Biochemist: The target is Immunity protein 70 from Bacillales, or possibly one domain of it.

Its sequence is: MATGLMVDFYWYQLGTSDFVHSFFSTISYHLEKEGWGTKYPHLMKELYSGKLPLENIPKAIKEAKEVHEKLKLFSPSEVVWDIEDLSKQPPWGDDISSDIKDLSNYFVTSDGKDMFEVLFYALNEALEEKVDLKIETL

The starting design, an 81-residue minibinder, is: DFFQRYRRILEEIYEIMREARRLVRGNPELKEIFREYFREAMILKIAIQENGGEEYLEELRELLEEMEILLALVRAVIRRR

Predicted complex (target, then binder):
């Protein structure tokens, strides 16, 4: 099972549903003190729940830029695999590339691409094509 | 050789989709047909990533051929108009 970002014609692979959940868990745990989606609702509620409406894509881009910048302040060991069970660990443990220095570049898709690069690409493409951005599992 | 063929086939599929998007922008029925082909291609991509195997790659190659035929037919219809 693989989850990805859907922009009209294109599906951009991210990873397993657990991997995608870890990305959003890490954001919420470290950056949303008052709970899931309270600071970045367009990413954490709309996109993560399956559909980011076109009218909110500019807001989501702003949220993603802030999140990307703030995650630079956290070491890879601070990743949160599942905010609902903090005892869970990434399946690869500490076995990560030496190029990964912080949480801003920690997340690498199943086909080897930087998660934030794919996210920004999909956000900007959906805006340009004037379509909603979706998350879909195949 | 396997990975080179895999990457080349996927690149060709993505190129077909790029052109198809422009050609079928105002035709939701054709757009859906290409979208379904692309969805099947992505399922095969995932199967290759998870299991490998010449059988899945051959299915992906056959799908590429079908997409090439469809794109050629769409081009011919548009040029007649």
């Amino acid at each position: 099972m693989a989850t990805g970002l859907m922009v009209d014609f294109y599906w951009y692979q991210l990873g397993t549903s657990d991997f995608v959940h870890s990305f959003f868990s890490t954001i919420s745990y470290h950056l949303e003190k008052e709970g899931w989606g309270t600071k970045y609702p367009h990413l954490m509620k709309e996109l993560y729940s399956g559909k980011l409406p076109l009218e909110n894509i500019p807001k989501a881009i702003k949220e993603a830029k802030e999140v990307h910048e703030k995650l630079k302040l956290f070491s890879p060991s601070e990743v949160v695999w599942d905010i609902e069970d903090l005892s869970k660990q990434p399946p690869w443990g500490d076995d990560i590339s030496s190029d990964i220095k912080d949480l801003s570049n920690y997340f690498v898709t199943s086909d080897g691409k930087d998660m934030f690069e794919v996210l920004f690409y999909a956000l900007n493409e959906a805006l340009e094509e004037k379509v909603d951005l979706k998350i879909e599992t195949l | 050789d396997f990975f080179q063929r895999y990457r080349r086939i996927l690149e060709e599929i993505y190129e077909i989709m790029r052109e198809a998007r422009r050609l079928v922008r105002g035709n939701p029925e054709l757009k859906e047909i290409f979208r379904e082909y692309f969805r099947e291609a992505m399922i095969l991509k995932i199967a290759i990533q998870e299991n490998g195997g010449e059988e899945y790659l051959e299915e992906l190659r056959e799908l590429l051929e079908e997409m090439e035929i469809l794109l050629a037919l769409v081009r011919a219809v548009i040029r007649r108009r």

What does the site look like?

Structural biologist: The structures and binding effects here all come from computer models, not measurements. The target presents aromatic F9, Y10 and W11 along a loop and strand, with A2 and L138 extending the nonpolar surface. Around them lie polar Q13 and acidic D8, D111, E125, E129 and E136. The binder approaches with two helices and their connecting loop.

Biochemist: The first round makes the binder replacements K31N and R39H. Is that an improvement over the parent sequence, our best design so far?

Structural biologist: No, it's a predicted step backward. In helix 2, K31 forms a salt bridge with target D8, and R39 with target E136. The variant has no reliable placement, perhaps because neither new side chain carries a dependable positive charge.

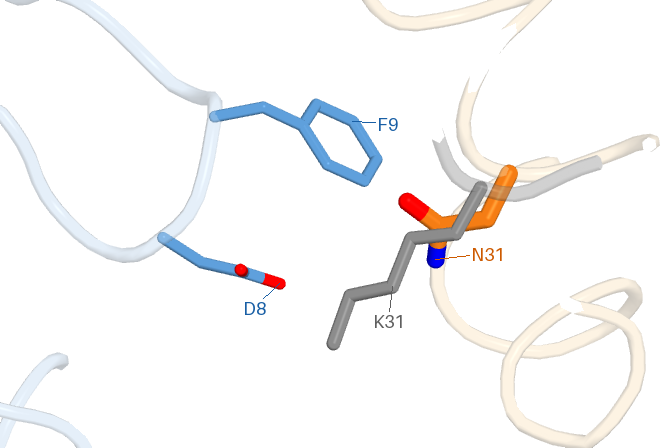
K31N is shown near target D8 and F9, with the old side chain gray, the new one orange and target residues blue. Dashes in these pictures mark polar contacts in a single prediction; the text counts only contacts that most of the models share.

Biochemist: True or false: with M17G and R22K, the binder no longer binds as well as the parent sequence.

Structural biologist: False; it's predicted to bind far better, and both replacements carry forward. In helix 1, M17 rests against target F9 and Y10, which glycine only grazes. Position 22 has no lasting contact either way. Binder Y14 gains a backbone hydrogen bond to target Y10, though some contacts elsewhere disappear. Removing bulk may let the helix settle better, but neither replacement is tested alone.

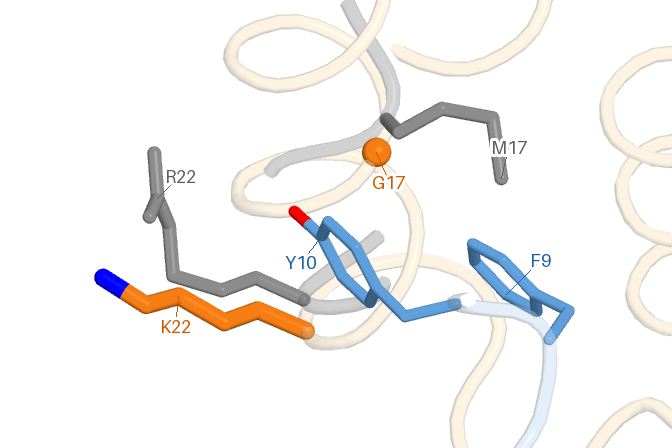
M17G and R22K are shown with target F9 and Y10.

Biochemist: How should A20V with R21H rank against the new parent sequence?

Structural biologist: Below it, in the predictions. In helix 1, valine makes fuller contact with target F9 than alanine does. Histidine hydrogen-bonds to target D8 but lacks arginine's salt bridges to target E125 and E129, and binder F34 leaves target F9. Those losses probably outweigh the gains.

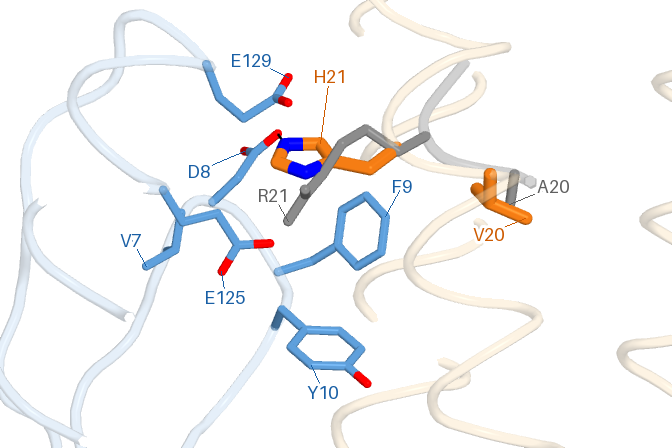
R21H and A20V are shown with target D8, F9, E125 and E129.

Biochemist: Up, down, or flat: binding after M42F and I46Q?

Structural biologist: Sharply down, as modelled. M42 and I46 in helix 2 cover target W11 and L138, and neither successor holds a contact. The binder shifts, losing its backbone hydrogen bonds to target Y10. A rigid ring and a polar amide together seem ill suited to this nonpolar patch.

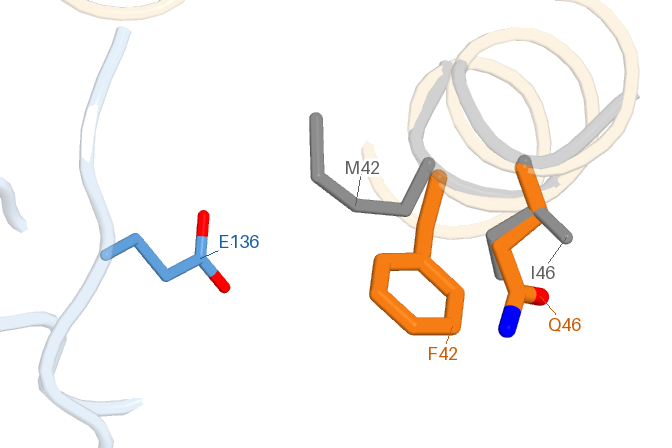
I46Q and M42F are shown with target E136, the old binder laid onto the new pose.

Biochemist: Do K31R and Q49T confer improved recognition of the target?

Structural biologist: No, predicted recognition worsens greatly. Arginine preserves the salt bridge to target D8, but threonine, further along helix 2, loses glutamine's hydrogen bond to target Q13, possibly for lack of reach. Binder I46 also parts from target L138.

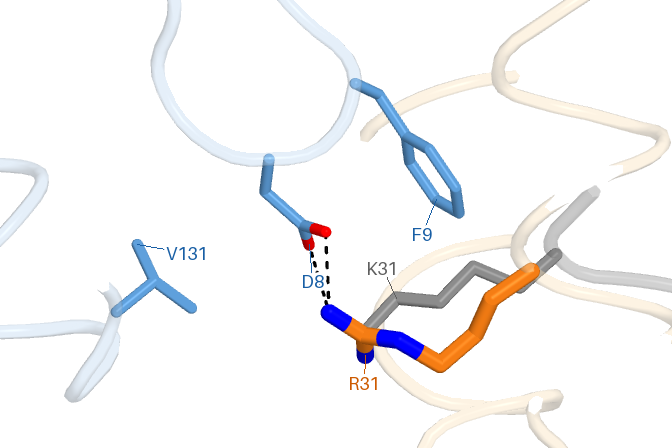
K31R is shown with target D8, F9 and V131.

Biochemist: Is F38W with I46L an improvement over the parent sequence?

Structural biologist: No, computed binding slips back. In helix 2, tryptophan still lies against target F9 and Y10, while leucine keeps isoleucine's partners and adds target Q13. Binder R35 gains a salt bridge to target E136, and binder K31 leaves target F9. These contacts don't explain the decline.

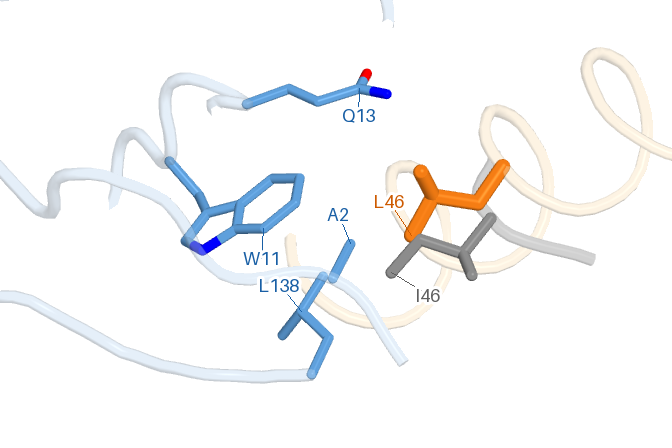
I46L is shown with target A2, W11, Q13 and L138.

Biochemist: True or false: G17D with R39W binds less well than the parent sequence.

Structural biologist: True, far less well by prediction. G17 only brushes target F9 and Y10, as R39 now does target E136 and L138. The variant's position is uncertain, but a charge beside aromatic rings could be costly, as could tryptophan's bulk.

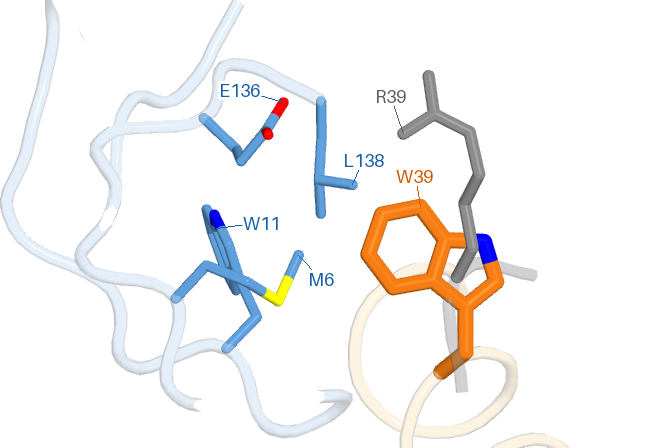
R39W is shown with target M6, W11, E136 and L138.

Biochemist: Where does R21Y with R35H rank?

Structural biologist: Far below the parent sequence in predicted binding. R21 pairs with target E125 and E129, and R35, in helix 2, with target D8. No convincing arrangement emerges for the variant, plausibly because both helices give up charges that complement the target's acids.

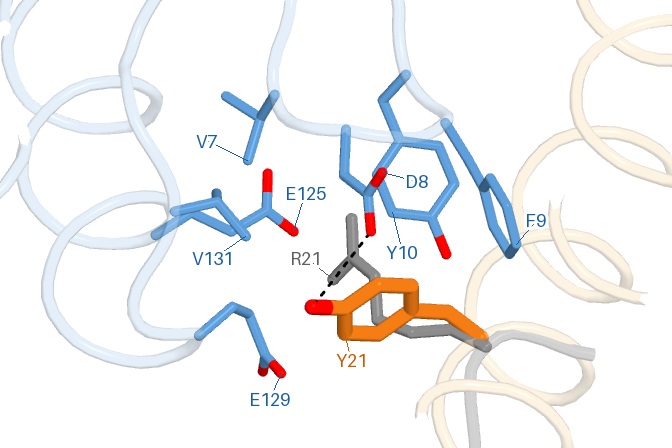
R21Y is shown with target F9, Y10, E125 and E129.

Biochemist: Up, down, or flat after R39K and K45Y?

Structural biologist: Down, the models say. In helix 2, lysine 39 meets target L138 more fully than arginine does. But K45 has a hydrogen bond to target Q13 and a salt bridge to target D111, and neutral tyrosine scarcely engages either, which is the likelier cost.

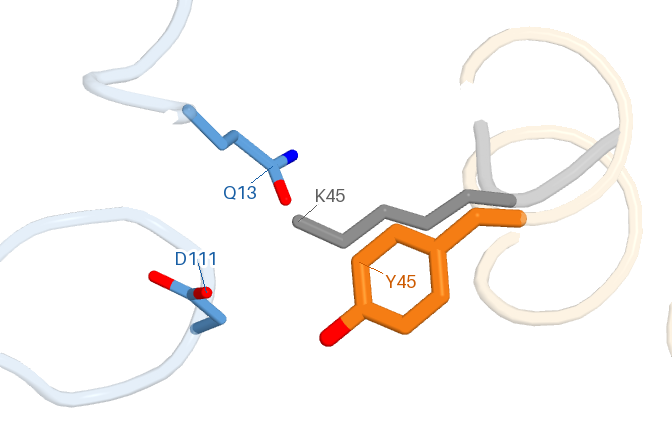
K45Y is shown with target Q13 and D111.

Biochemist: Do F34L and K45M improve recognition?

Structural biologist: No, it's expected to worsen greatly. The helix 2 ring of F34 sits against target F9, and leucine offers less surface. Methionine resembles lysine in shape but cannot supply its polar bonds to target Q13 and D111. Those are inferences, since the variant cannot be placed reliably.

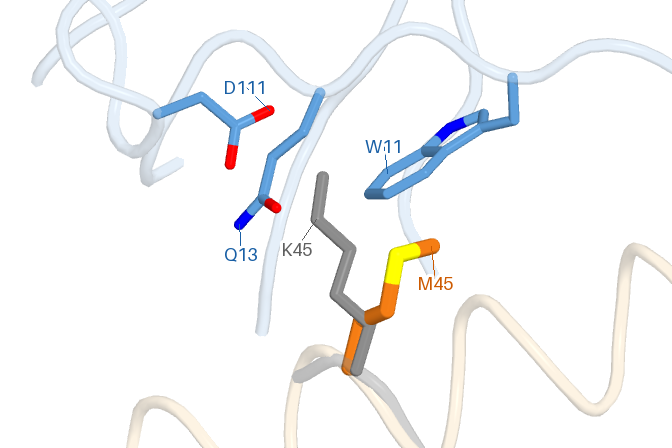
K45M is shown with target W11, Q13 and D111, the variant laid onto the earlier design's pose.

Biochemist: Is Y14D with M42L an improvement?

Structural biologist: No, it's a large predicted step backward. Y14 in helix 1 leans on target Y10 and hydrogen-bonds to the backbone of target W11, while M42 covers target W11 and L138. The variant finds no clear seat. Losing the ring may hurt, and branched leucine may fit less easily than flexible methionine.

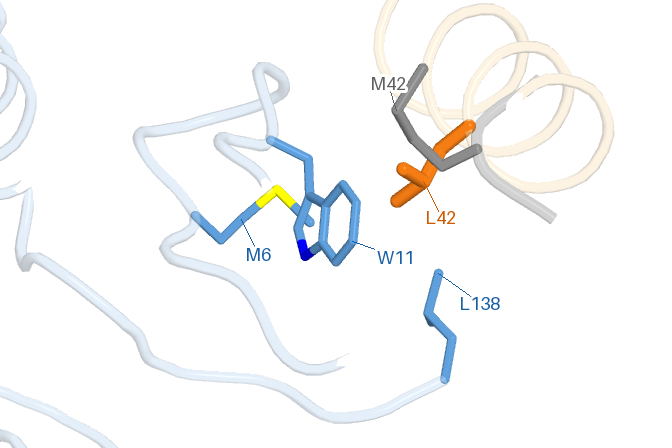
M42L is shown with target M6, W11 and L138.

Biochemist: True or false: with Y14N and F38Y, binding falls short of the parent sequence.

Structural biologist: True, modelled binding is weaker. Asparagine keeps the packing and backbone hydrogen bond with target Y10 but loses the bond to target W11. Position 38 contacts target F9 and Y10 with either ring. The shorter reach at 14 may be responsible.

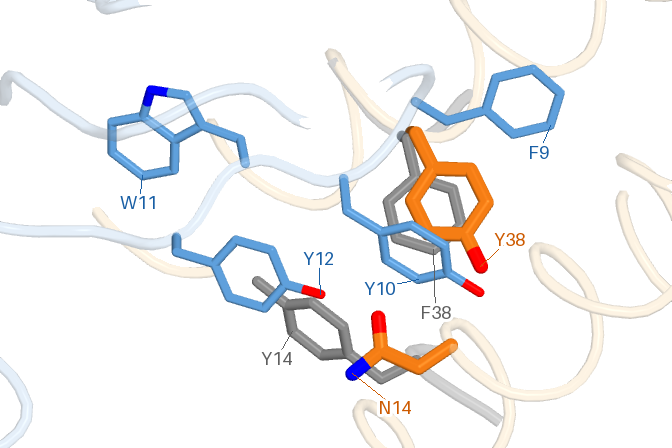
F38Y and Y14N are shown with target F9, Y10, W11 and Y12.

Biochemist: How should R35D with M42S be ranked?

Structural biologist: Far below the parent sequence, by prediction. Aspartate puts a negative charge where arginine pairs with target D8, and serine offers little to cover target W11 and L138. Repulsion and lost packing are both plausible, though the variant's geometry is unresolved.

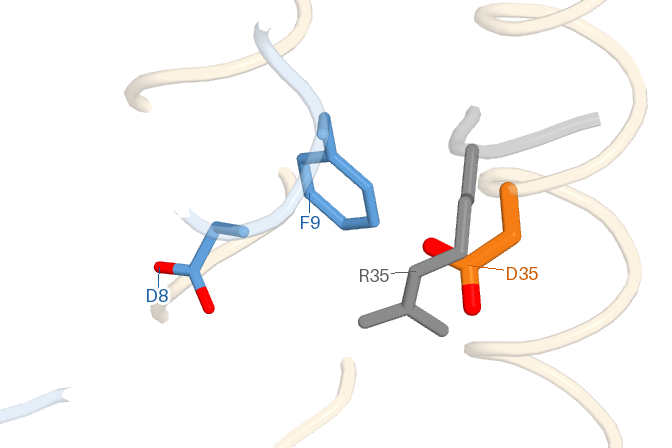
R35D is shown with target D8 and F9.

Biochemist: Up, down, or flat with M42E and I46V?

Structural biologist: Predicted binding is far down. M42 and I46 share target W11 and L138, and I46 also reaches target A2. The models settle on no dependable complex, perhaps because glutamate brings charge to this greasy surface while valine covers less of it.

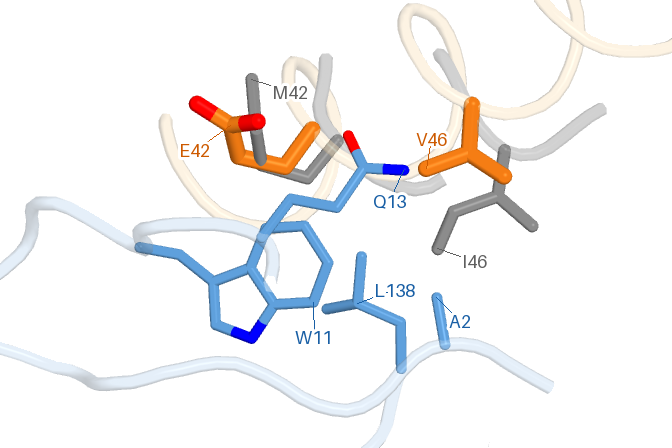
I46V and M42E are shown with target A2, W11, Q13 and L138.

Biochemist: Do I43T and K45I confer better recognition?

Structural biologist: No, computed recognition is much worse. I43 in helix 2 has no persistent partner, whereas K45 bonds to target Q13 and D111, which isoleucine cannot do. That points toward position 45, but the variant's placement is uncertain and threonine could also weaken the helix.

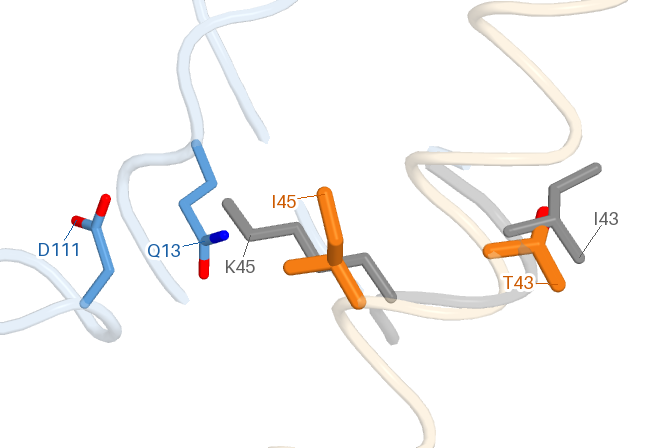
K45I and I43T are shown with target Q13 and D111.

Biochemist: Is R18M with R21D an improvement?

Structural biologist: No, it's a major setback in the predictions. In helix 1, methionine 18 retains the backbone hydrogen bond to target Y10 and adds packing there. Aspartate 21 loses arginine's salt bridges and sits near target D8 and E129, which probably repel it. Binder Y14 also loses its backbone bond to target Y10.

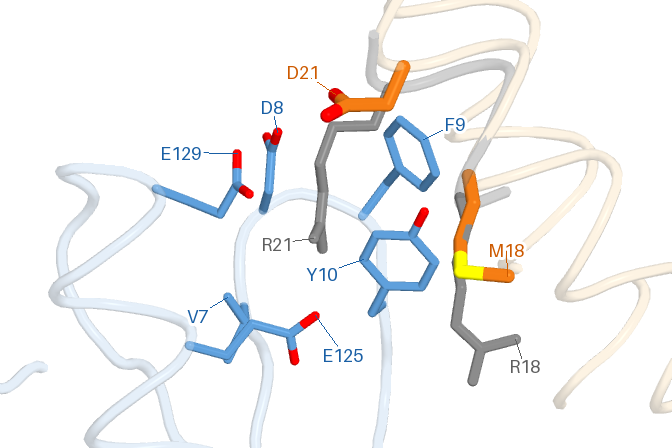
R21D and R18M are shown with target D8, Y10, E125 and E129.

Biochemist: True or false: R25K with Q49R no longer matches the parent sequence in binding.

Structural biologist: True, it's expected to bind far less well. R25 in the loop forms a salt bridge with target E129, which lysine hardly reaches. Arginine 49 touches target D111 but gives up the hydrogen bond to target Q13. Binder K45 and I46 lose contacts too, suggesting that the larger side chain unsettles its neighbours.

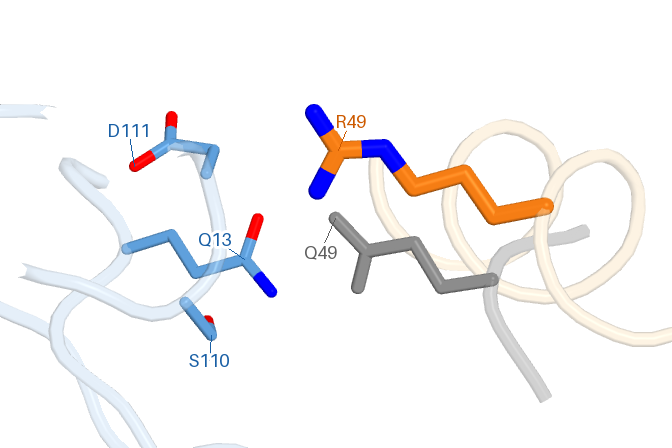
Q49R is shown with target Q13, S110 and D111.

Biochemist: How should R18F with F38Y be ranked?

Structural biologist: Far above the parent sequence in predicted binding, so both are kept. Position 18 retains its backbone hydrogen bond to target Y10, and position 38 still rests on target F9 and Y10. Binder Y14 gains a hydrogen bond to target Y121, while binder K31 leaves target F9. These changes hardly explain so large a gain. F38Y also appears in the poorer variant with Y14N, and neither round isolates its effect.

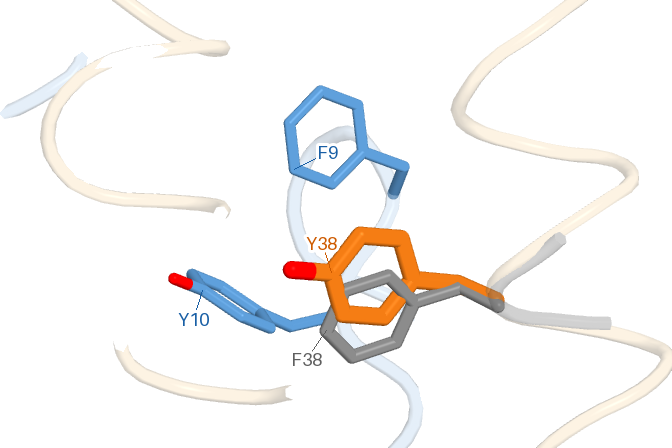
F38Y is shown with target F9 and Y10.

Biochemist: Which design is best overall?

Structural biologist: The one carrying M17G, R18F, R22K and F38Y. It is predicted to bind far better than the start, with a confidently modelled interface.

Its sequence is: DFFQRYRRILEEIYEIGFEARKLVRGNPELKEIFREYYREAMILKIAIQENGGEEYLEELRELLEEMEILLALVRAVIRRR

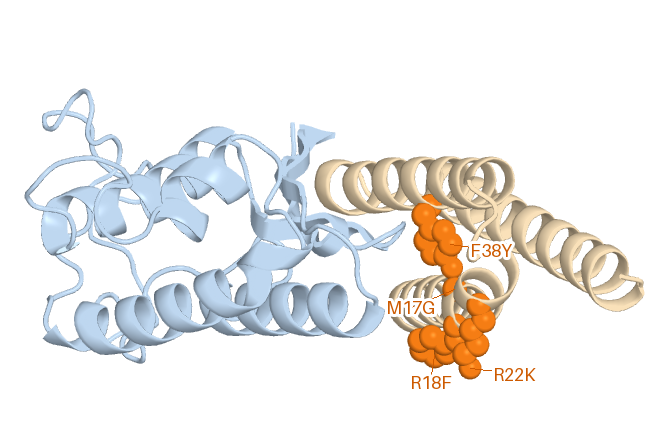
The whole final complex is shown with the target pale blue, the binder pale orange and side chains that differ from the start as orange spheres.

Biochemist: So what does this target want from a binder?

Structural biologist: The predictions favor nonpolar packing edged with positive charge, though paired replacements make each position's preference an inference. Around target F9 and Y10, they favor aromatic residues at binder positions 14, 18, 34 and 38, with tiny glycine at 17. Over target W11 and L138, they favor binder M42 and I46; even variants with conservative changes there fare worse.

At the edges, they favor binder R21, R25 and K31 facing the acidic group of target D8, E125 and E129, with binder R35 retained beside target F9. Binder K45 and Q49 supply the charge and hydrogen bonds for target D111 and Q13. They argue against acids at binder positions 14, 17, 21, 35 and 42, against neutral residues at 21 or 45, and against swapping glutamine 49 for a shorter or bulkier side chain.